# Side-chain replacements in a nanobody against a metallo-beta-lactamase domain protein

The starting design is a nanobody (VHH) of 113 residues, and the prediction finds no settled way for it to sit on its target, a bacterial metallo-beta-lactamase domain-containing protein. All structures and binding changes described here are computed, and none has been measured in the lab.

Target sequence: MEGHDLVIIDAGHTDTAVSTCLYVPSAGLLVGGDVVYNGIHVYLGETDLRTRRDWIETLDRIESLSPTAVVAGHKKPDNQDAPGIIAETRQYLRDFDELNRSTSTAHELYEAMLARHPDRANPGSLWEASNAVKKQP

Starting nanobody: DVQLVESGGGLVQPGGSLRLSCAASESIFGINVLAWYRQGPGEQRELVAVIVLSGLTLYADSVKGRFTISRDNAKNMVYLLMSNLRPEDTAVYYCNRLGGSPWGQGTQVTVSS

Predicted starting complex, target first:
Amino acid sequence: MEGHDLVIIDAGHTDTAVSTCLYVPSAGLLVGGDVVYNGIHVYLGETDLRTRRDWIETLDRIESLSPTAVVAGHKKPDNQDAPGIIAETRQYLRDFDELNRSTSTAHELYEAMLARHPDRANPGSLWEASNAVKKQP
Amino acid sequence: DVQLVESGGGLVQPGGSLRLSCAASESIFGINVLAWYRQGPGEQRELVAVIVLSGLTLYADSVKGRFTISRDNAKNMVYLLMSNLRPEDTAVYYCNRLGGSPWGQGTQVTVSS
Repeated sequence: MEGHDLVIIDAGHTDTAVSTCLYVPSAGLLVGGDVVYNGIHVYLGETDLRTRRDWIETLDRIESLSPTAVVAGHKKPDNQDAPGIIAETRQYLRDFDELNRSTSTAHELYEAMLARHPDRANPGSLWEASNAVKKQP
Repeated sequence: DVQLVESGGGLVQPGGSLRLSCAASESIFGINVLAWYRQGPGEQRELVAVIVLSGLTLYADSVKGRFTISRDNAKNMVYLLMSNLRPEDTAVYYCNRLGGSPWGQGTQVTVSS
């Protein structure tokens, strides 16, 4: 765990303006911080289409490291630190963009996303994001 | 969305100890990964220590064996116990989610004789 094997990865804009990941090659461990969500509705209220696409590119980059464990910054306490949460976060972002295009109101987007992701906690983040994106020109 | 306020900095002699505190504006049970950073004069902000809710800790090589990060989730606090301080530890210290923003004001630690 300790020593010279920490790799710092600049993650750019994710749920907020600046994010960082840590990679521990000797342990196959990625500490994803705010880049990766595990069983929690993703906070998208400060994002737009470009930053969400950049976020997906970041997810692709960290996935290419082939980590064996991924620690999310936002996590259901009992979930495993499974590497598959990188792909799950990416799919959440894609679903949000898809459903934003196919819905008219924040309420419609919110309900559609809940139906698509029924097991994620903290739907308040989704409500905030749904309102924020429907106010954007 | 959570605000983190750093405190506990000050002037200390080489070899001394200091404990920094980080108070959260709301519960940190929902924040899985917390960290301390520092920024010395003319330097980029660098990671010092990380603590995961599971108890996992990670340290920058420059502070390994001298610094201890801890969290008290019931009190919404993160701590950094710094021992055997050196002049190169002089910096503004920040607490945050790993790589997140916004940043607080930080707390100044000055190690000088």

Residues are numbered sequentially along each chain, not by an antibody scheme. CDR1, CDR2 and CDR3 are the nanobody's three binding loops. Each trial is built on, and compared with, the best design so far, called the reference. At first this is the starting design.

Trial 1. If Gly99 to Ala in the binder's CDR3 is tested, it should come out behind the reference. Alanine adds a methyl group and restricts the backbone angles that glycine allows. Neither version has a reliable placement on the target, so no contact explains the loss. Gly99 stays.

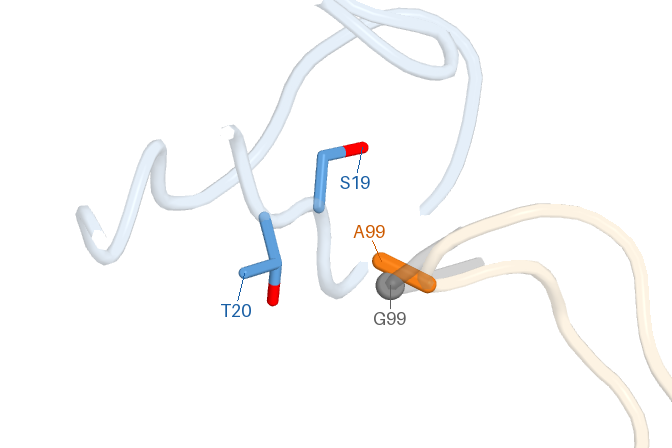
Binder Gly99 to Ala near target Ser19 and Thr20, with the old side chain in gray, the new one in orange and target residues in blue. Here and below, any dashes link polar atoms that lie close in one sampled model; the text counts only contacts that most of the models share.

Trial 2. The Asn32 to Gln variant, altered in CDR1, is predicted to show weaker binding than the reference. The replacement keeps the amide but moves it one carbon farther from the backbone. Reach may matter here, although the binder's position is too uncertain to name a partner for either amide. Asn32 stays.

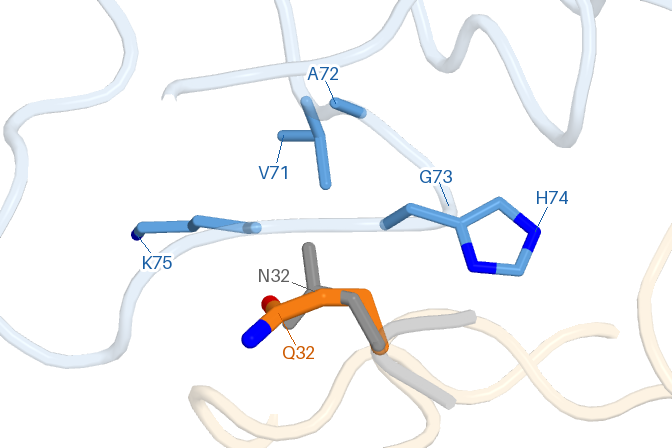
Binder Asn32 to Gln, with the target stretch from Val71 to Lys75.

Trial 3. Against the target, the variant combining Gly30 to Asn and Ile31 to Leu in CDR1 with Leu98 to Val in CDR3 is expected to perform worse than the reference. It adds a polar side chain, rebranches a hydrophobic one and shortens another. With the complex still ill defined, the loss cannot be assigned to any one of them, and all three are dropped.

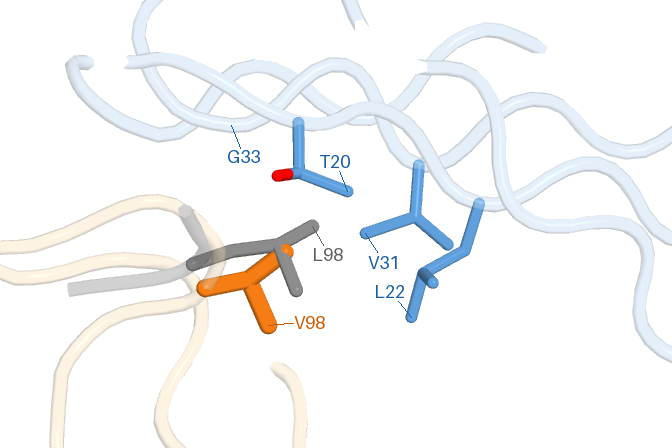
Binder Leu98 to Val, with target Thr20, Leu22, Val31 and Gly33.

Trial 4. Leu98 to Ser in the binder likely disfavors complex formation. A small hydroxyl-bearing side chain offers much less nonpolar surface to bury than leucine. That is a possible cost, but there are no trustworthy contacts to confirm it. The reference is unchanged.

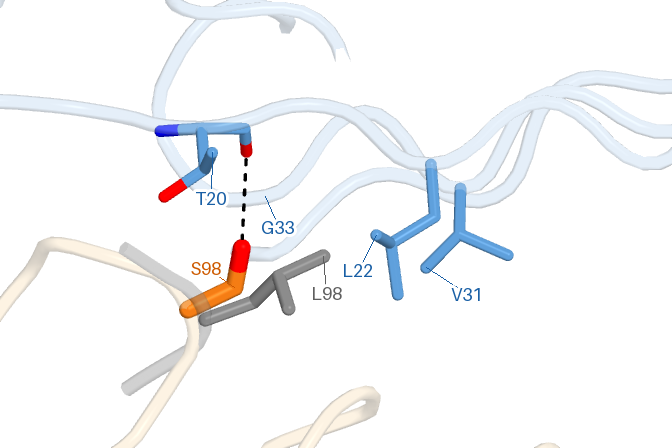
Binder Leu98 to Ser, with target Thr20, Leu22, Val31 and Gly33.

Trial 5. According to the prediction, the Gly99 to Met variant binds the target worse than the reference. A long, flexible, nonpolar side chain at this CDR3 position loses ground just as the short alanine does. The nanobody still finds no definite seat, and glycine is retained.

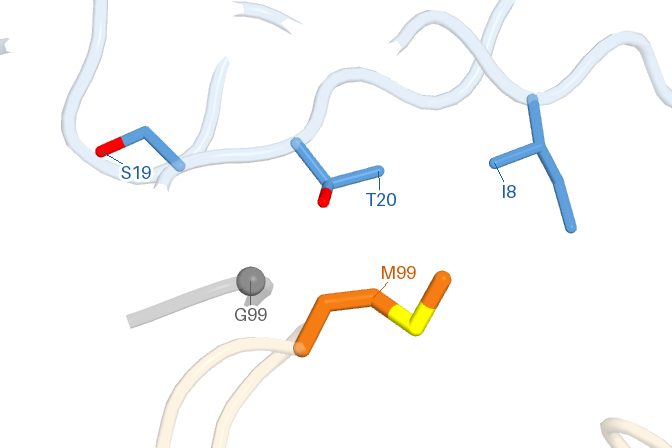
Binder Gly99 to Met, with target Ile8, Ser19 and Thr20.

Trial 6. Val52 to Ile and Thr57 to Ser in the binder's CDR2, together with Arg97 to Ser in CDR3, are predicted to weaken binding. The first adds a carbon, the second removes one, and the third takes away a long, positively charged side chain. Their effects cannot be separated, and no dependable interface is available to interpret them. None is kept.

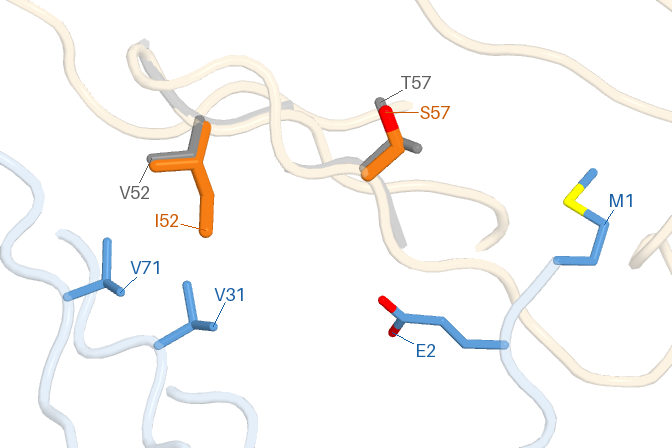
Binder Val52 to Ile and Thr57 to Ser, with target Met1, Glu2, Val31 and Val71.

Trial 7. If Asn32 to Asp is tested in the binder, it should fall behind the reference. Aspartate has nearly the shape of asparagine, but it is negatively charged and its side chain cannot donate a hydrogen bond. Taken with trial 2, this suggests that both length and amide chemistry matter, though the placement remains unresolved. Asn32 stays.

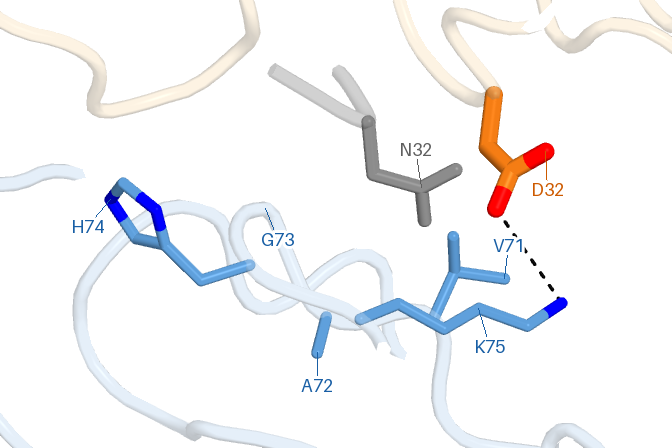
Binder Asn32 to Asp, with target Val71, Ala72, Gly73, His74 and Lys75.

Trial 8. The Leu98 to Trp variant is expected to bind more weakly than the reference. Tryptophan gives CDR3 a large, rigid double ring, yet the nanobody gains no clear orientation. Since serine also loses here, the position may have a preferred size range. The replacement is discarded.

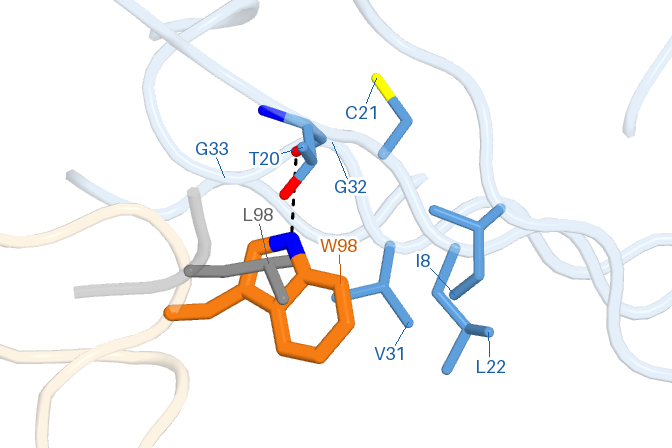
Binder Leu98 to Trp, with target Ile8, Thr20 to Leu22 and Val31 to Gly33.

Trial 9. Against the target, the Gly99 to Phe variant is predicted to perform worse than the reference. Small, flexible and aromatic side chains have now all lost to glycine in the starting design. The loop may benefit from glycine's freedom in this setting, but there are again no reliable contacts to consult. Gly99 stays.

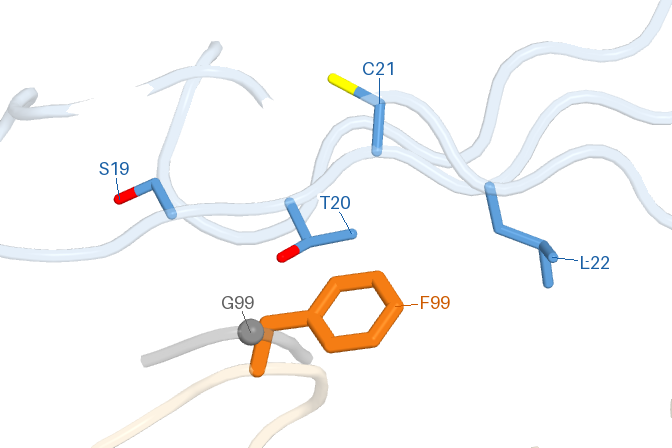
Binder Gly99 to Phe, with target Ser19, Thr20, Cys21 and Leu22.

Trial 10. The combination of Gly30 to Leu in CDR1, Thr57 to Gln in CDR2 and Ser101 to Gly in CDR3 likely favors complex formation. The nanobody now has a placement from which contacts can be read. Its Leu30 grazes target Gly73 and His74, its Gly101 brushes target Thr16 and Val18, and its Gln57 has no lasting partner on the target. Such light contacts hardly explain the gain, which may come from altered loop shape or flexibility. No single replacement can take the credit, and all three pass into the new reference.

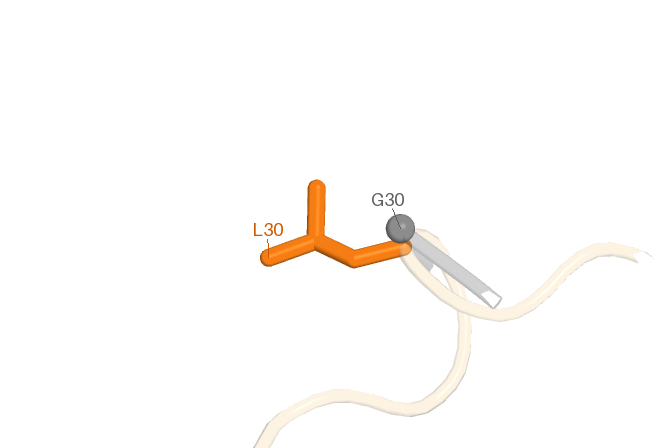
Binder Gly30 to Leu, with no target residue near enough to be drawn.

Trial 11. According to the prediction, the Val33 to Ile variant binds the target better than the reference. Valine at this CDR1 position rests against target Val31 alone. Isoleucine keeps that contact and also reaches target Val71, Ala72 and Gly73. Both side chains branch next to the backbone, so the extra carbon probably fills space between nonpolar strand residues with little disturbance to the loop. Ile33 is carried forward.

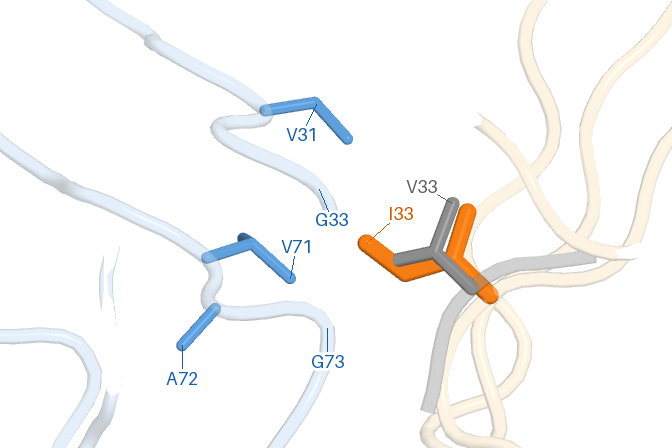
Binder Val33 to Ile, with target Val31, Gly33, Val71, Ala72 and Gly73.

Trial 12. Leu98 to Phe in the binder strengthens the computed binding to the target. Leucine meets only target Leu22, whereas the phenyl ring lies across Thr20, Cys21, Leu22, Val31 and Gly33. A single flat ring seems to suit this largely nonpolar patch, where the target's glycine leaves room for a close approach. Serine may be too small and tryptophan too bulky, although both were tried before the nanobody had a defined seat. Phe98 joins the reference.

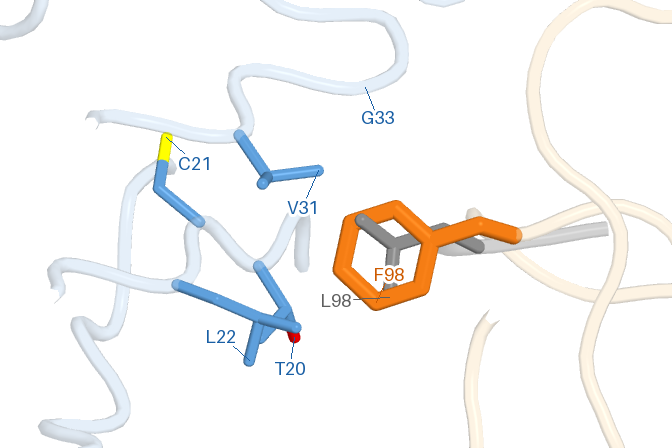
Binder Leu98 to Phe, with target Thr20, Cys21, Leu22, Val31 and Gly33.

Trial 13. If Asn32 to Ile is tested in the binder, it should come out about level with the reference. Asparagine forms a hydrogen bond to the backbone of target Ala72 and lies against Gly73 and Lys75. Isoleucine keeps the packing and gives up the bond. The amide therefore seems dispensable in this design, perhaps because nonpolar contact makes up for it. The earlier losses with glutamine and aspartate may instead reflect extra length and added charge. With no clear gain, Asn32 stays.

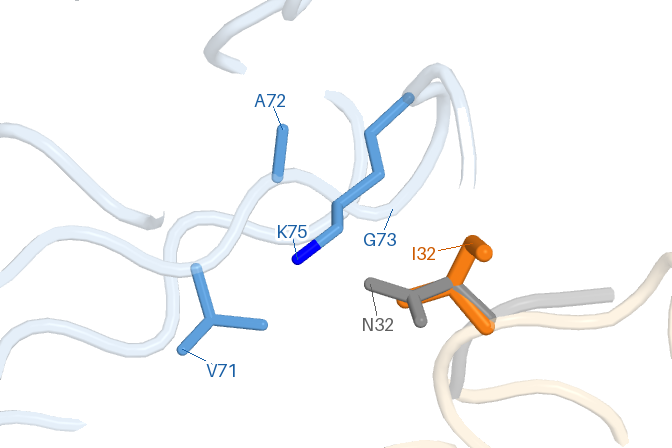
Binder Asn32 to Ile, with target Val71, Ala72, Gly73 and Lys75.

Trial 14. The variant with Tyr59 to Trp in CDR2, plus Phe98 to Tyr and Gly99 to Pro in CDR3, is expected to show binding on par with the reference. Binder position 59 trades a faint contact with target Leu6 for packing against Met1. Tyr98 still covers target Leu22, Val31 and Gly33, loses Cys21, and forms hydrogen bonds to both the backbone and side chain of Thr20. Pro99 sits against target Gly33 and Asp34, where glycine only skims Asp34, and binder Leu58 picks up target Leu29. The added contacts bring no net benefit, possibly because burying a hydroxyl or stiffening the loop has a cost of its own. One replacement could also be masking another. The reference is unchanged.

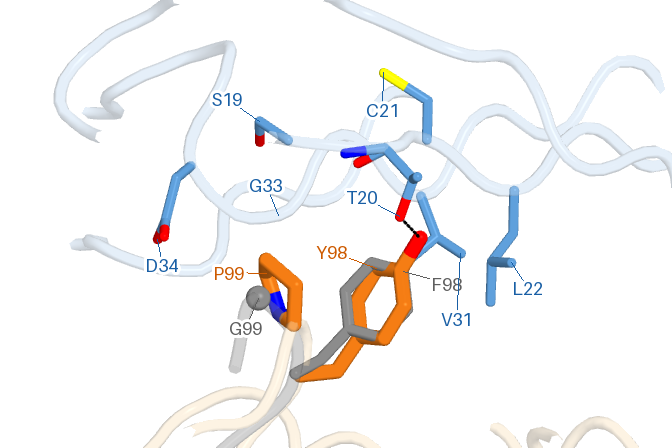
Binder Phe98 to Tyr and Gly99 to Pro, with target residues including Thr20, Leu22, Val31, Gly33 and Asp34.

Trial 15. Against the target, the Leu56 to Ile variant is expected to perform better than the reference. Leucine at this CDR2 position only just reaches target Leu29, while isoleucine packs against it. The two are isomers, so the gain probably comes from shape, with the branch nearer the backbone presenting a better-fitting surface to the target's leucine. Ile56 is carried forward.

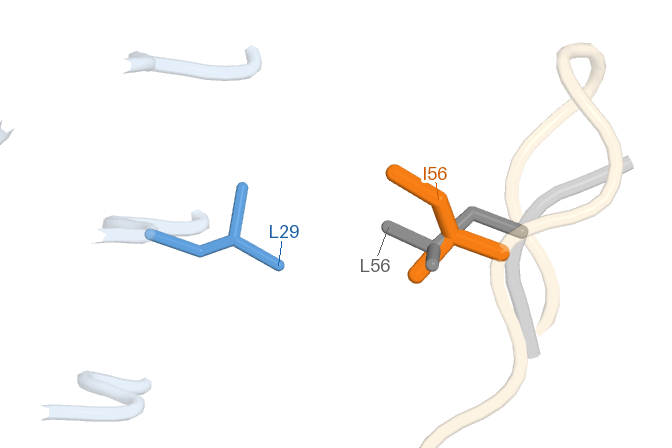
Binder Leu56 to Ile, with target Leu29.

Trial 16. Arg97 to Leu in the binder's CDR3 likely disfavors complex formation. Arginine forms a salt bridge with Asp34, in a target loop. Leucine is shorter and uncharged, and it makes no persistent contact with the target. The natural inference is that this acidic spot calls for a positive charge with enough reach to meet it. Arg97 stays.

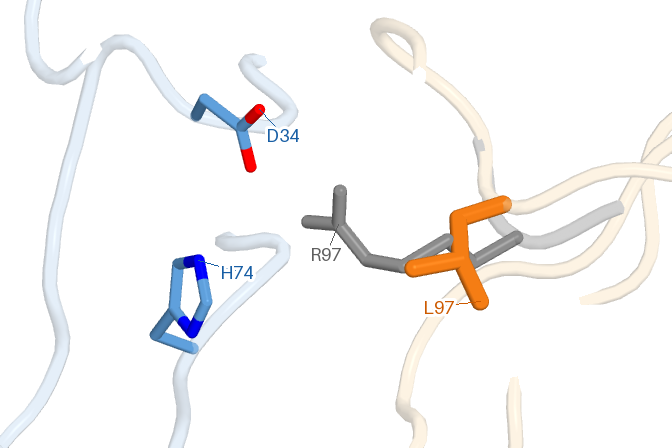
Binder Arg97 to Leu, with target Asp34 and His74.

Trial 17. According to the prediction, the Ile56 to Phe variant binds the target far worse than the reference. The ring loses isoleucine's contact with target Leu29 and finds no stable substitute. Elsewhere, binder Val50 comes away from target Leu22, and a contact gained between binder Phe98 and target Cys21 does not compensate. The ring probably fits poorly and shifts CDR2, which would explain why the effect spreads beyond one position. Ile56 stays.

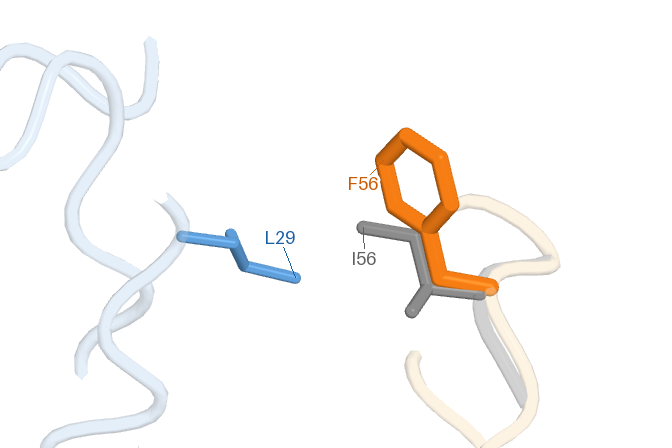
Binder Ile56 to Phe, with target Leu29.

Trial 18. Tyr59 to Lys in the binder's CDR2 is predicted to weaken binding. Both side chains make only glancing contact with target Leu6, and the neighboring binder Leu58 actually gains packing against target Leu22 and Leu29. The contacts do not explain this loss. Tyr59 stays.

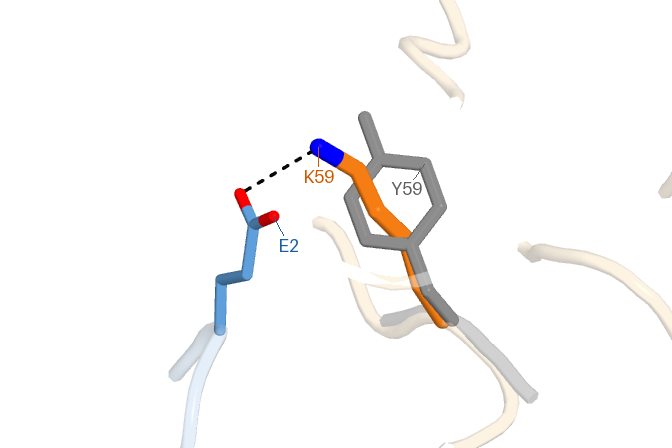
Binder Tyr59 to Lys, with target Glu2.

The best design overall is the reference established in trial 15. It carries Gly30 to Leu, Val33 to Ile, Leu56 to Ile, Thr57 to Gln, Leu98 to Phe and Ser101 to Gly. Its predicted binding is far better than that of the starting design, and its interface is modelled with confidence.

Final nanobody: DVQLVESGGGLVQPGGSLRLSCAASESIFLINILAWYRQGPGEQRELVAVIVLSGIQLYADSVKGRFTISRDNAKNMVYLLMSNLRPEDTAVYYCNRFGGGPWGQGTQVTVSS

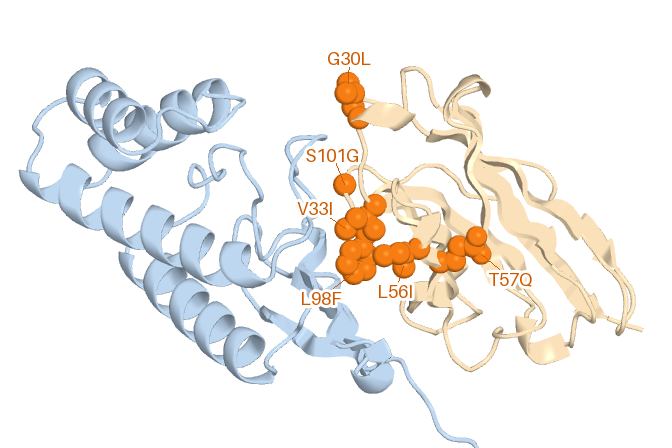
The whole final complex, with the target in pale blue, the binder in pale orange and the side chains that differ from the start as orange spheres.

The predictions favor a binder that covers the target's nonpolar strands with closely fitted hydrophobic side chains. Binder position 98 does best with a single aromatic ring, with phenylalanine spanning target Thr20, Leu22, Val31 and Gly33. Isoleucine is preferred at binder position 33, against target Val31, Val71 and Gly73, and at position 56, against target Leu29. Unchanged binder residues complete this surface: framework Leu47 and CDR2 Val50 meet target Leu22, Val52 meets target Val71, and Leu58 meets target Val24. None of these four is varied alone, so their preferences remain open.

Two polar contacts accompany the packing. The predictions favor keeping binder Arg97 for its salt bridge with target Asp34. Binder Asn32 bonds to the backbone of target Ala72 and rests against Lys75, although isoleucine serves about as well there. Binder Leu30, Gln57 and Gly101 are favored as a set, even though they are not among the main contacts.

The predictions argue most strongly against phenylalanine at binder position 56, and also against leucine at 97 and lysine at 59. With less structural support, because they are tried only in the starting design, they disfavor glutamine or aspartate at 32, serine or tryptophan at 98, and alanine, methionine or phenylalanine at 99. Added bulk and extra contacts do not reliably improve the modelled binding, which appears to depend on how well each side chain fits its own patch of the target.